# An antibody Fv against a DUF309 domain-containing protein

An arginine projects from a loop at this site on the target, a DUF309 domain-containing protein from Chloroflexota. Nearby lie a helical face and a loop glutamate. Every structure here is modelled, and each verdict on binding is a prediction drawn from those models rather than a measurement.

Target sequence: MIMFDDCNQPLSDEALNGIVTFNAGEYYAQHDIFEALWANTDAPIRILYKAILQVGVGYYQIQQGNLRGAIKMLRRADKWLAQLPDVCRGVDVRQLRHDAKQVHDALMQNGLDHFDMRLLTRVKLVAE

Starting Fv: VH: EVQLVESGGGLIQPGGSLRLSCAASGLKRNIANMHWVRQAPGKGLEWVSVLYGIGSSYYADSVKGRFTISRNNSKNTLYLQMNSLRAEDTAIYYCARNKAGTFDSWGQGTLVTVSS VL: DIQMTQSPSSVSASVGDRVTITCRASQGTDYFDAWYQQKPGKAPQLLIYAVRIRESGVPPRFSGSGSGTDFTLTITSLQPEDFASYYCQQGYSFNGVTFGGGTKVEIK

Co-folded model of the target and the binder:
Amino acid sequence: MIMFDDCNQPLSDEALNGIVTFNAGEYYAQHDIFEALWANTDAPIRILYKAILQVGVGYYQIQQGNLRGAIKMLRRADKWLAQLPDVCRGVDVRQLRHDAKQVHDALMQNGLDHFDMRLLTRVKLVAE
Amino acid sequence: EVQLVESGGGLIQPGGSLRLSCAASGLKRNIANMHWVRQAPGKGLEWVSVLYGIGSSYYADSVKGRFTISRNNSKNTLYLQMNSLRAEDTAIYYCARNKAGTFDSWGQGTLVTVSS
Amino acid sequence: DIQMTQSPSSVSASVGDRVTITCRASQGTDYFDAWYQQKPGKAPQLLIYAVRIRESGVPPRFSGSGSGTDFTLTITSLQPEDFASYYCQQGYSFNGVTFGGGTKVEIK
């Protein structure tokens, strides 16, 4: 359960580092950044870190050609994303849910053959 | 702590070729997301080329078709093959590691002078 | 291709002064903005990444700010060792990197 007050706080520098790492397509590195954030955070805001990290692991599995792993991770990410409000610490969670679901649905429909890598979109931050 | 050492620079006539090397140490993985950046004497920084871990390469328009970036993973060495050199290619050439869109490690550079 | 317009091209300042350097990108950089310091005869060194995050070891008198297309590097109390050239950089595009034209900071 996510508390609205936690989501109203600014994004930390290390979480921003994780997001720009994700957005650079460095999905292994972003996993390590957000895993550390998740492990060191007791408050419900840790759900944001896990959600982003699992989307990134799903995208990593696509890069590695692992269809079953990618689908599995994106389904897990959807469950974490569902627990968050549409905007949390400036992260556009609504957009992230939508984008990750588009990737999942494309994998379910066509597998990895001729997968459009442009579907691996960036995590968006709303204007502050 | 990543260390990058460039070599292979020198004086060459226009139309000539050189191959630059960048020896890397301290990397946790194979050479990935490595760039060449150059700086003409008294001028600013100019991006030249990138090689990503998956093998994709990209080039600045000013060098496209003339320069080729490559690597030898067993030697942890990045290369820049420079052909059809022009006077405007005169610069210090740096190799640099890119992490999440930024250059967090730079070599000391190697000077390439292209003149008659 | 994102153009980075950096200003001023040079500034003369005294020790203790506040120095502000700006870059404008031709389009949004999605937080892929960085700042580098280069001392004469040396390679550039990363100061600020992701718009506002100081690289390890960078003194707190250096700060980055901005959003969208407008970015600023501020030195709040100029020290003698800050005499250098400064460059902004965008890394938005995976197939290209662009630097600003540079700012030379000279001590009066």

Numbering is sequential along each chain. Binder residues are marked VH or VL, and each variant is built on, and compared with, the best design so far.

## 1. VL Tyr31Arg

VL Tyr31, in CDR-L1, rests against target Leu16 and Leu125. The Tyr31Arg variant is predicted to lose a great deal of affinity and is dropped. It has no reliable modelled pose. An aromatic ring is a natural cover for leucines, and a flexible, charged side chain probably makes a poor substitute.

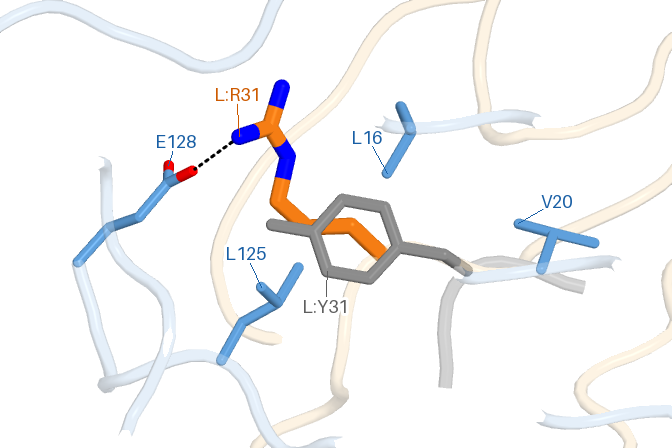
VL Tyr31Arg near target Leu16, Val20 and Leu125, with the old side chain gray, the new one orange and target residues blue. The close-ups each come from a single predicted structure, whose polar contacts are dashed; the description keeps to bonds found in a majority of the models.

## 2. VH Gly101Met and VL Ile53Thr

VH Gly101, in CDR-H3, just grazes target Ala24, while VL Ile53, in CDR-L2, lies against target Asp13, Leu16 and Asn17. Carrying both mutations, the binder is predicted to bind far worse than the starting design, which stays. The model cannot place it with confidence. Threonine offers the helix less nonpolar surface and methionine adds bulk, but their effects cannot be separated.

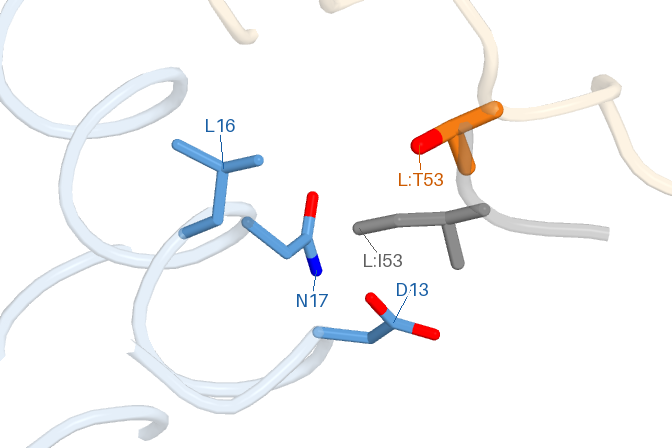
VL Ile53Thr beside target Asp13, Leu16 and Asn17.

## 3. VH Asn33Glu

VH Asn33, in CDR-H1, hydrogen-bonds to target Glu26. In this binder, Asn33Glu sharply reduces predicted binding and is not kept. No convincing complex emerges. The likely cause is that an amide able to donate a hydrogen bond gives way to a carboxylate that repels the target's own.

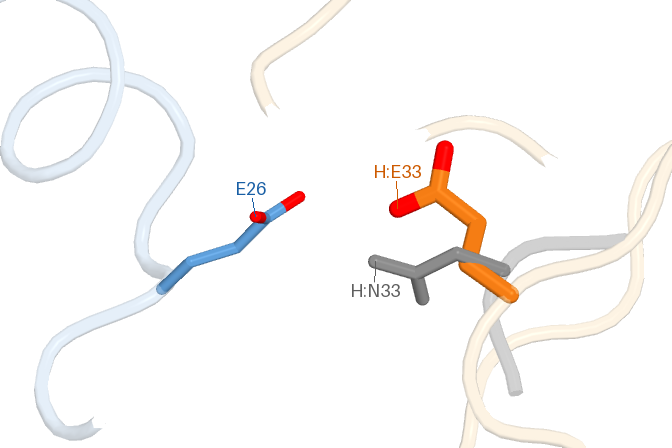
VH Asn33Glu facing target Glu26, laid onto the earlier design's pose.

## 4. VH Gly101Ser and VL Tyr92Arg

VH Gly101 has only its slight contact with target Ala24. VL Tyr92, in CDR-L3, leans on target Arg122 and hydrogen-bonds to it through its own backbone. Together, Gly101Ser and Tyr92Arg give a better predicted binder, which becomes the best design so far.

VH Ser101 brushes target Ala24 and Glu26. VL Arg92 keeps the backbone bond, although it brings a positive charge close to target Arg122. Elsewhere, VH Asn98 gains a hydrogen bond to target Glu26, and VH Ala100 loses contact with target Thr21. A small rearrangement of CDR-H3 may explain the gain, but neither mutation can be credited alone.

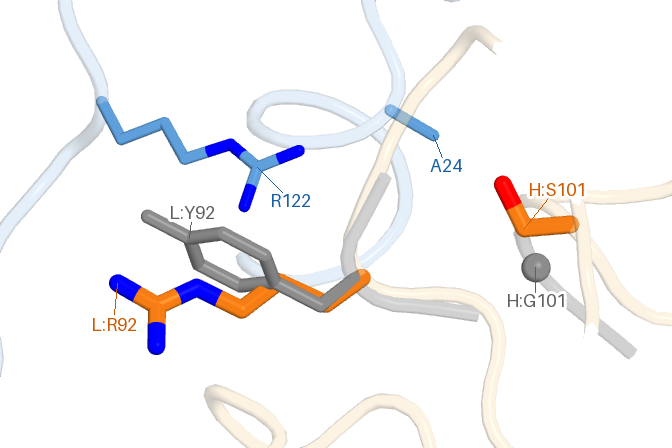
VL Tyr92Arg and VH Gly101Ser with target Ala24 and Arg122.

## 5. VH Ser101Arg

VH Ser101 makes only glancing contact with target Ala24 and Glu26. The computed verdict on Ser101Arg is an improved binder, and the mutation is carried forward.

VH Arg101 lies against target Ala24 and hydrogen-bonds to its backbone. Arginine suits such a spot because it combines a long, slender stem with a tip rich in hydrogen-bond donors. These contacts apparently outweigh the cost of another positive charge near target Arg122.

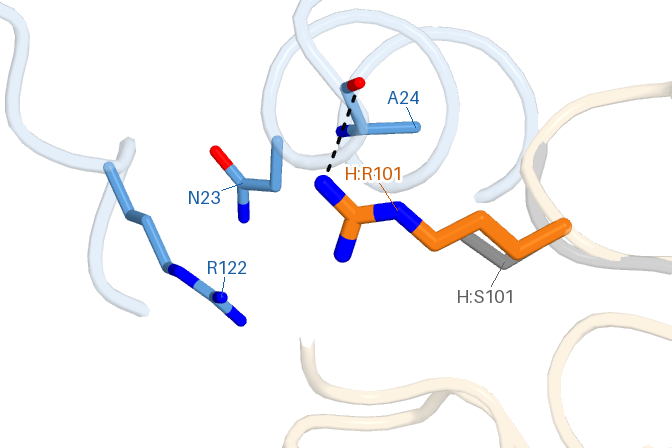
VH Ser101Arg among target Asn23, Ala24 and Arg122.

## 6. VH Arg101Tyr and VL Asp30Asn

VH Arg101 holds target Ala24, and VL Asp30, in CDR-L1, forms a salt bridge with target Arg122. If Arg101Tyr and Asp30Asn are engineered into this binder, the target is expected to find it a much looser partner, so neither is kept. The pose becomes uncertain. Asparagine cannot form the salt bridge, and a rigid ring may not fit where arginine does; either could be responsible.

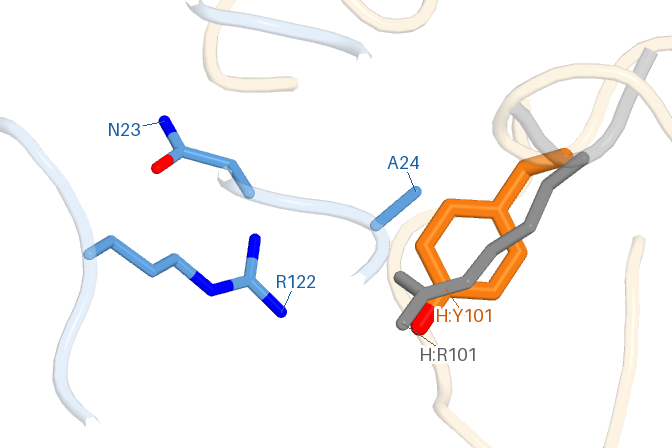
VH Arg101Tyr near target Asn23, Ala24 and Arg122, laid onto the earlier design's pose.

## 7. VH Arg101Ile and VL Ala50Ile

VH Arg101 bonds to the backbone of target Ala24, and VL Ala50, in CDR-L2, touches target Leu16. The double isoleucine variant suffers a large predicted loss of affinity and is set aside. It finds no dependable pose. Isoleucine's side chain cannot make the hydrogen bond, and it may also be too big to replace an alanine already touching the helix.

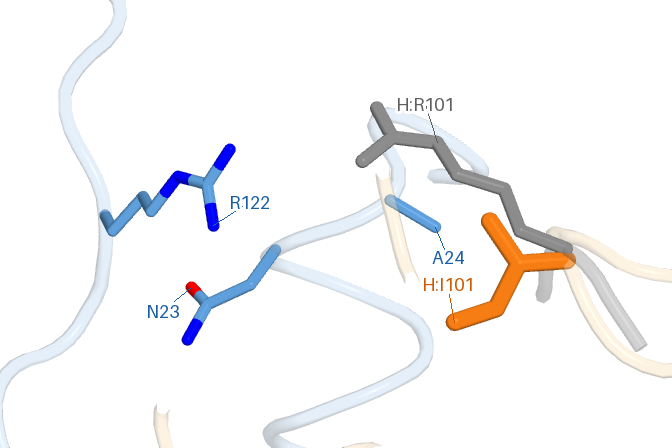
VH Arg101Ile near target Asn23, Ala24 and Arg122, laid onto the earlier design's pose.

## 8. VL Asp30Ser and VL Phe32Trp

VL Asp30 pairs with target Arg122, while VL Phe32, also in CDR-L1, covers target Val20, Asn23 and Ala24. With both mutations, the binder is predicted to bind far worse than the best design so far, which stands. Its placement is unresolved. Serine gives up the charge pair, and tryptophan's larger ring may crowd the helix, though neither is tested alone.

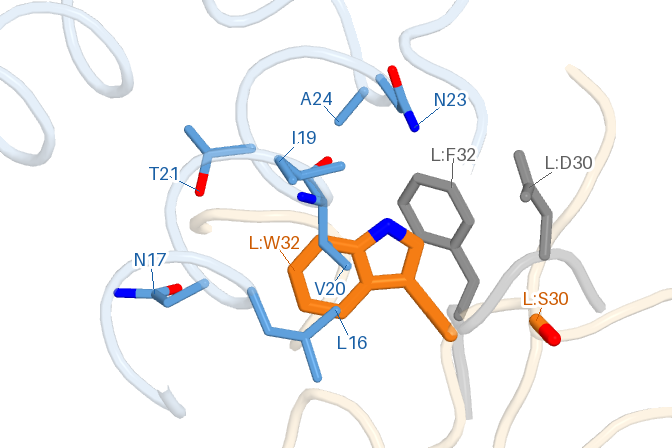
VL Phe32Trp and Asp30Ser with target Val20, Asn23 and Ala24, laid onto the earlier design's pose.

## 9. VH Arg101Val

VH Arg101 contacts target Ala24 through both its bulk and a hydrogen bond. Arg101Val greatly reduces predicted binding and is discarded. The model settles on no clear complex. Losing the bond is probably only part of the reason, since the glycine and serine designs bind in the model without it. Valine branches close to the backbone and may fit this loop position badly.

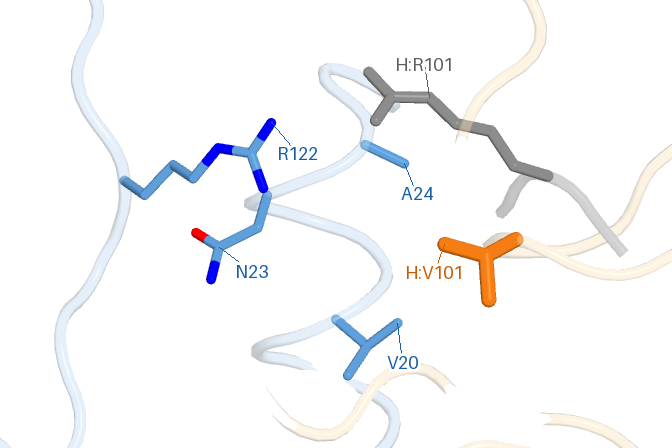
VH Arg101Val near target Val20, Asn23, Ala24 and Arg122, laid onto the earlier design's pose.

## 10. VH Ala100Gln and VL Ile53Thr

VH Ala100, in CDR-H3, hydrogen-bonds to target Glu26 through its own backbone, and VL Ile53 now contacts target Asp13 and Asn17. This pair yields a much worse predicted binder and is not adopted. No trustworthy pose is found. Glutamine may push the loop away from target Glu26, but Ile53Thr also appears in the unfavorable second variant and could contribute to both results.

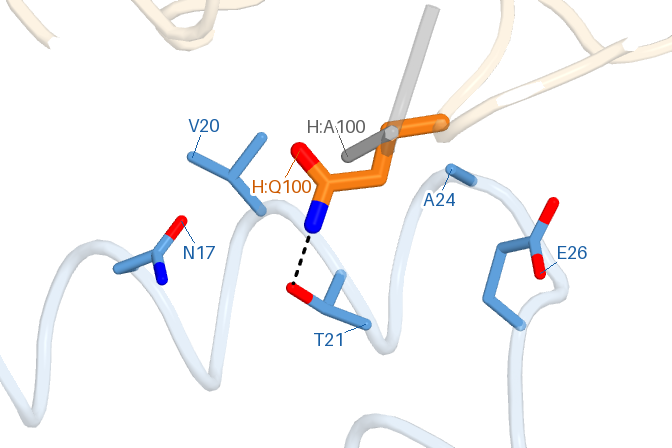
VH Ala100Gln near target Val20, Thr21, Ala24 and Glu26.

## 11. VH Asn98Gln

VH Asn98, in CDR-H3, hydrogen-bonds to target Glu26. The computed verdict on Asn98Gln is a severely impaired binder, so asparagine stays. VH Gln98 only skims target Glu26, and the hydrogen bond is gone. Both side chains end in an amide, which suggests that the extra methylene moves this group out of position.

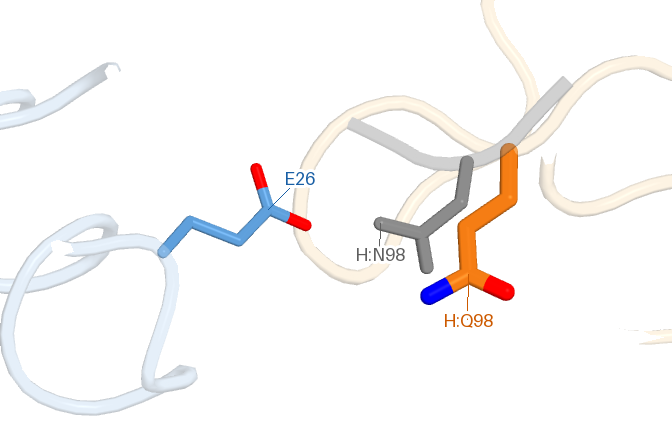
VH Asn98Gln beside target Glu26.

## 12. VL Ala50Lys

VL Ala50 sits against target Leu16. With Ala50Lys built in, the target is expected to find the binder a far looser partner, and the mutation is rejected. The binding mode is no longer well defined. A long, charged side chain probably lacks room against the helix, a reading that also fits the earlier variant with isoleucine here.

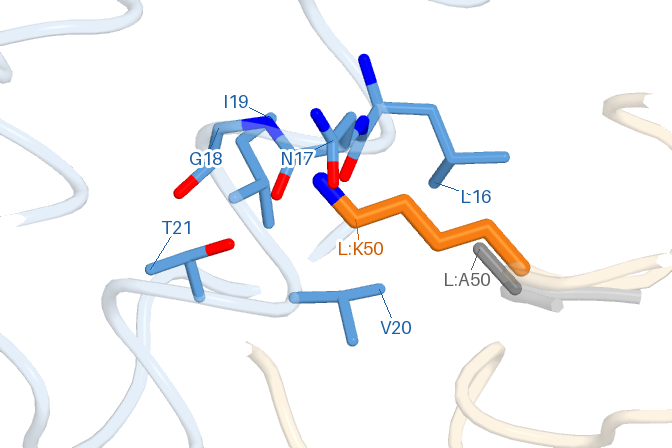
VL Ala50Lys near target Leu16, Asn17 and Val20, laid onto the earlier design's pose.

## 13. VH Ala100Trp and VL Arg92Trp

VH Ala100 and VL Arg92 use their backbones to hydrogen-bond to target Glu26 and Arg122, respectively. The double tryptophan variant is predicted to lose much of its affinity and goes no further. Its pose is unreliable. Tryptophan could make the same backbone bonds in principle, so its bulk may be displacing one or both loops.

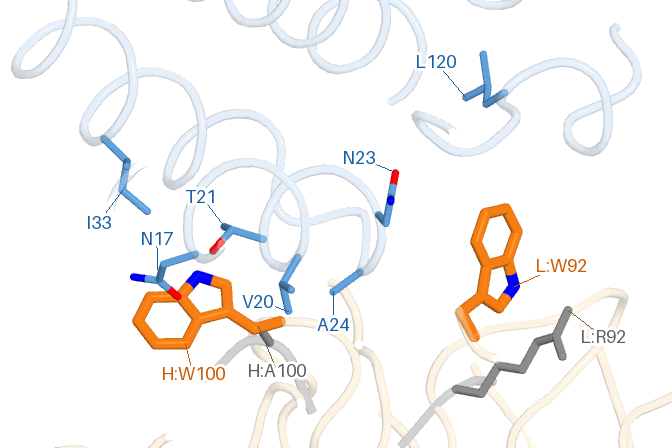
VH Ala100Trp and VL Arg92Trp with target Val20, Thr21, Asn23 and Ala24.

## 14. VL Ile53Arg and VL Arg92Asp

VL Ile53 lies against target Asp13 and Asn17, and VL Arg92 sits close to target Arg122. Carrying these mutations, the binder is predicted to bind far worse than the best design so far, so both are dropped. It cannot be placed with any certainty. Each new charge is opposite to a nearby target charge, so simple charge pairing does not explain the result. Losing isoleucine's fit against the helix is one possibility.

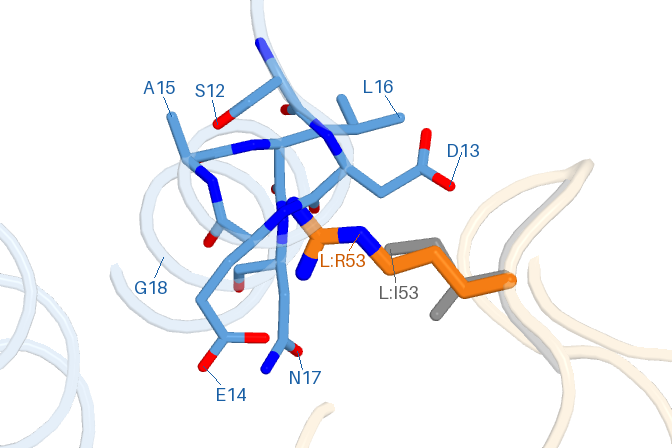
VL Ile53Arg near target Asp13, Leu16 and Asn17, laid onto the earlier design's pose.

## 15. VH Ala100Tyr

VH Ala100 presents its backbone to target Glu26. In this binder, Ala100Tyr steeply reduces predicted binding and is not retained. No credible pose remains. This time the position changes alone, and the result agrees with the glutamine and tryptophan variants: there seems to be little room for a large side chain.

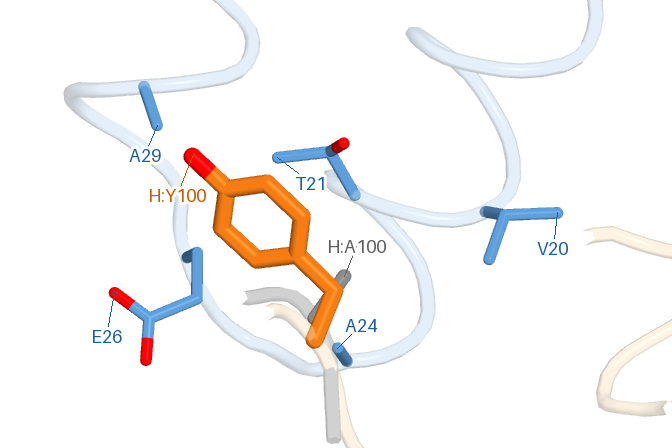
VH Ala100Tyr near target Val20, Thr21, Ala24 and Glu26.

## The resulting design

The best design overall is variant 5, which differs from the start by VH Gly101Arg and VL Tyr92Arg. It has a confidently modelled interface and is predicted to bind far better than the starting Fv.

Final Fv: VH: EVQLVESGGGLIQPGGSLRLSCAASGLKRNIANMHWVRQAPGKGLEWVSVLYGIGSSYYADSVKGRFTISRNNSKNTLYLQMNSLRAEDTAIYYCARNKARTFDSWGQGTLVTVSS VL: DIQMTQSPSSVSASVGDRVTITCRASQGTDYFDAWYQQKPGKAPQLLIYAVRIRESGVPPRFSGSGSGTDFTLTITSLQPEDFASYYCQQGRSFNGVTFGGGTKVEIK

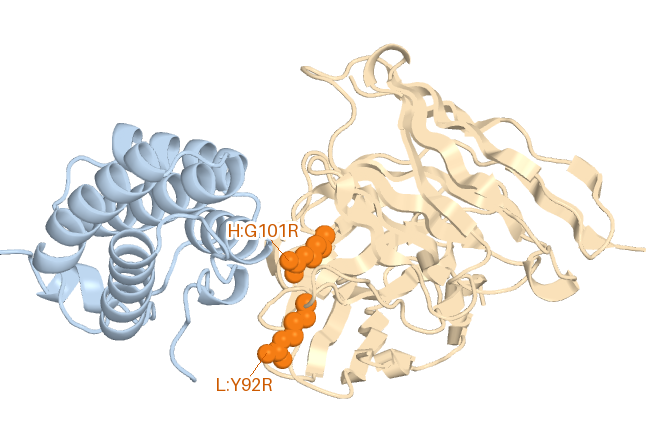
The final complex, with the target pale blue, the binder pale orange and the side chains that differ from the start as orange spheres.

## What this target wants from a binder

Around target Glu26, the predictions favor well-placed hydrogen-bond donors: asparagine at VH 98 and the backbone of a small residue, alanine, at VH 100. They also favor asparagine over glutamate at VH 33. At VH 101, arginine does best, reaching the backbone of target Ala24.

Along the helix, the favored design keeps aromatic rings at VL Tyr31 and Phe32, a small VL Ala50 and a nonpolar VL Ile53. VL Arg52, never varied, forms a salt bridge with target Asp13 and bonds to the backbone of target Leu11, while framework VL Tyr49 contacts target Asn17. Target Arg122 is held by VL Asp30 and the backbone of VL 92, and it tolerates arginines nearby. The case for VL Asp30, Phe32, Ile53 and Arg92 rests on paired mutations and is less certain.

The predictions argue most clearly against a positive charge at VL 31 or VL 50, an acid facing target Glu26, a longer amide at VH 98, bulk at VH 100 and valine at VH 101.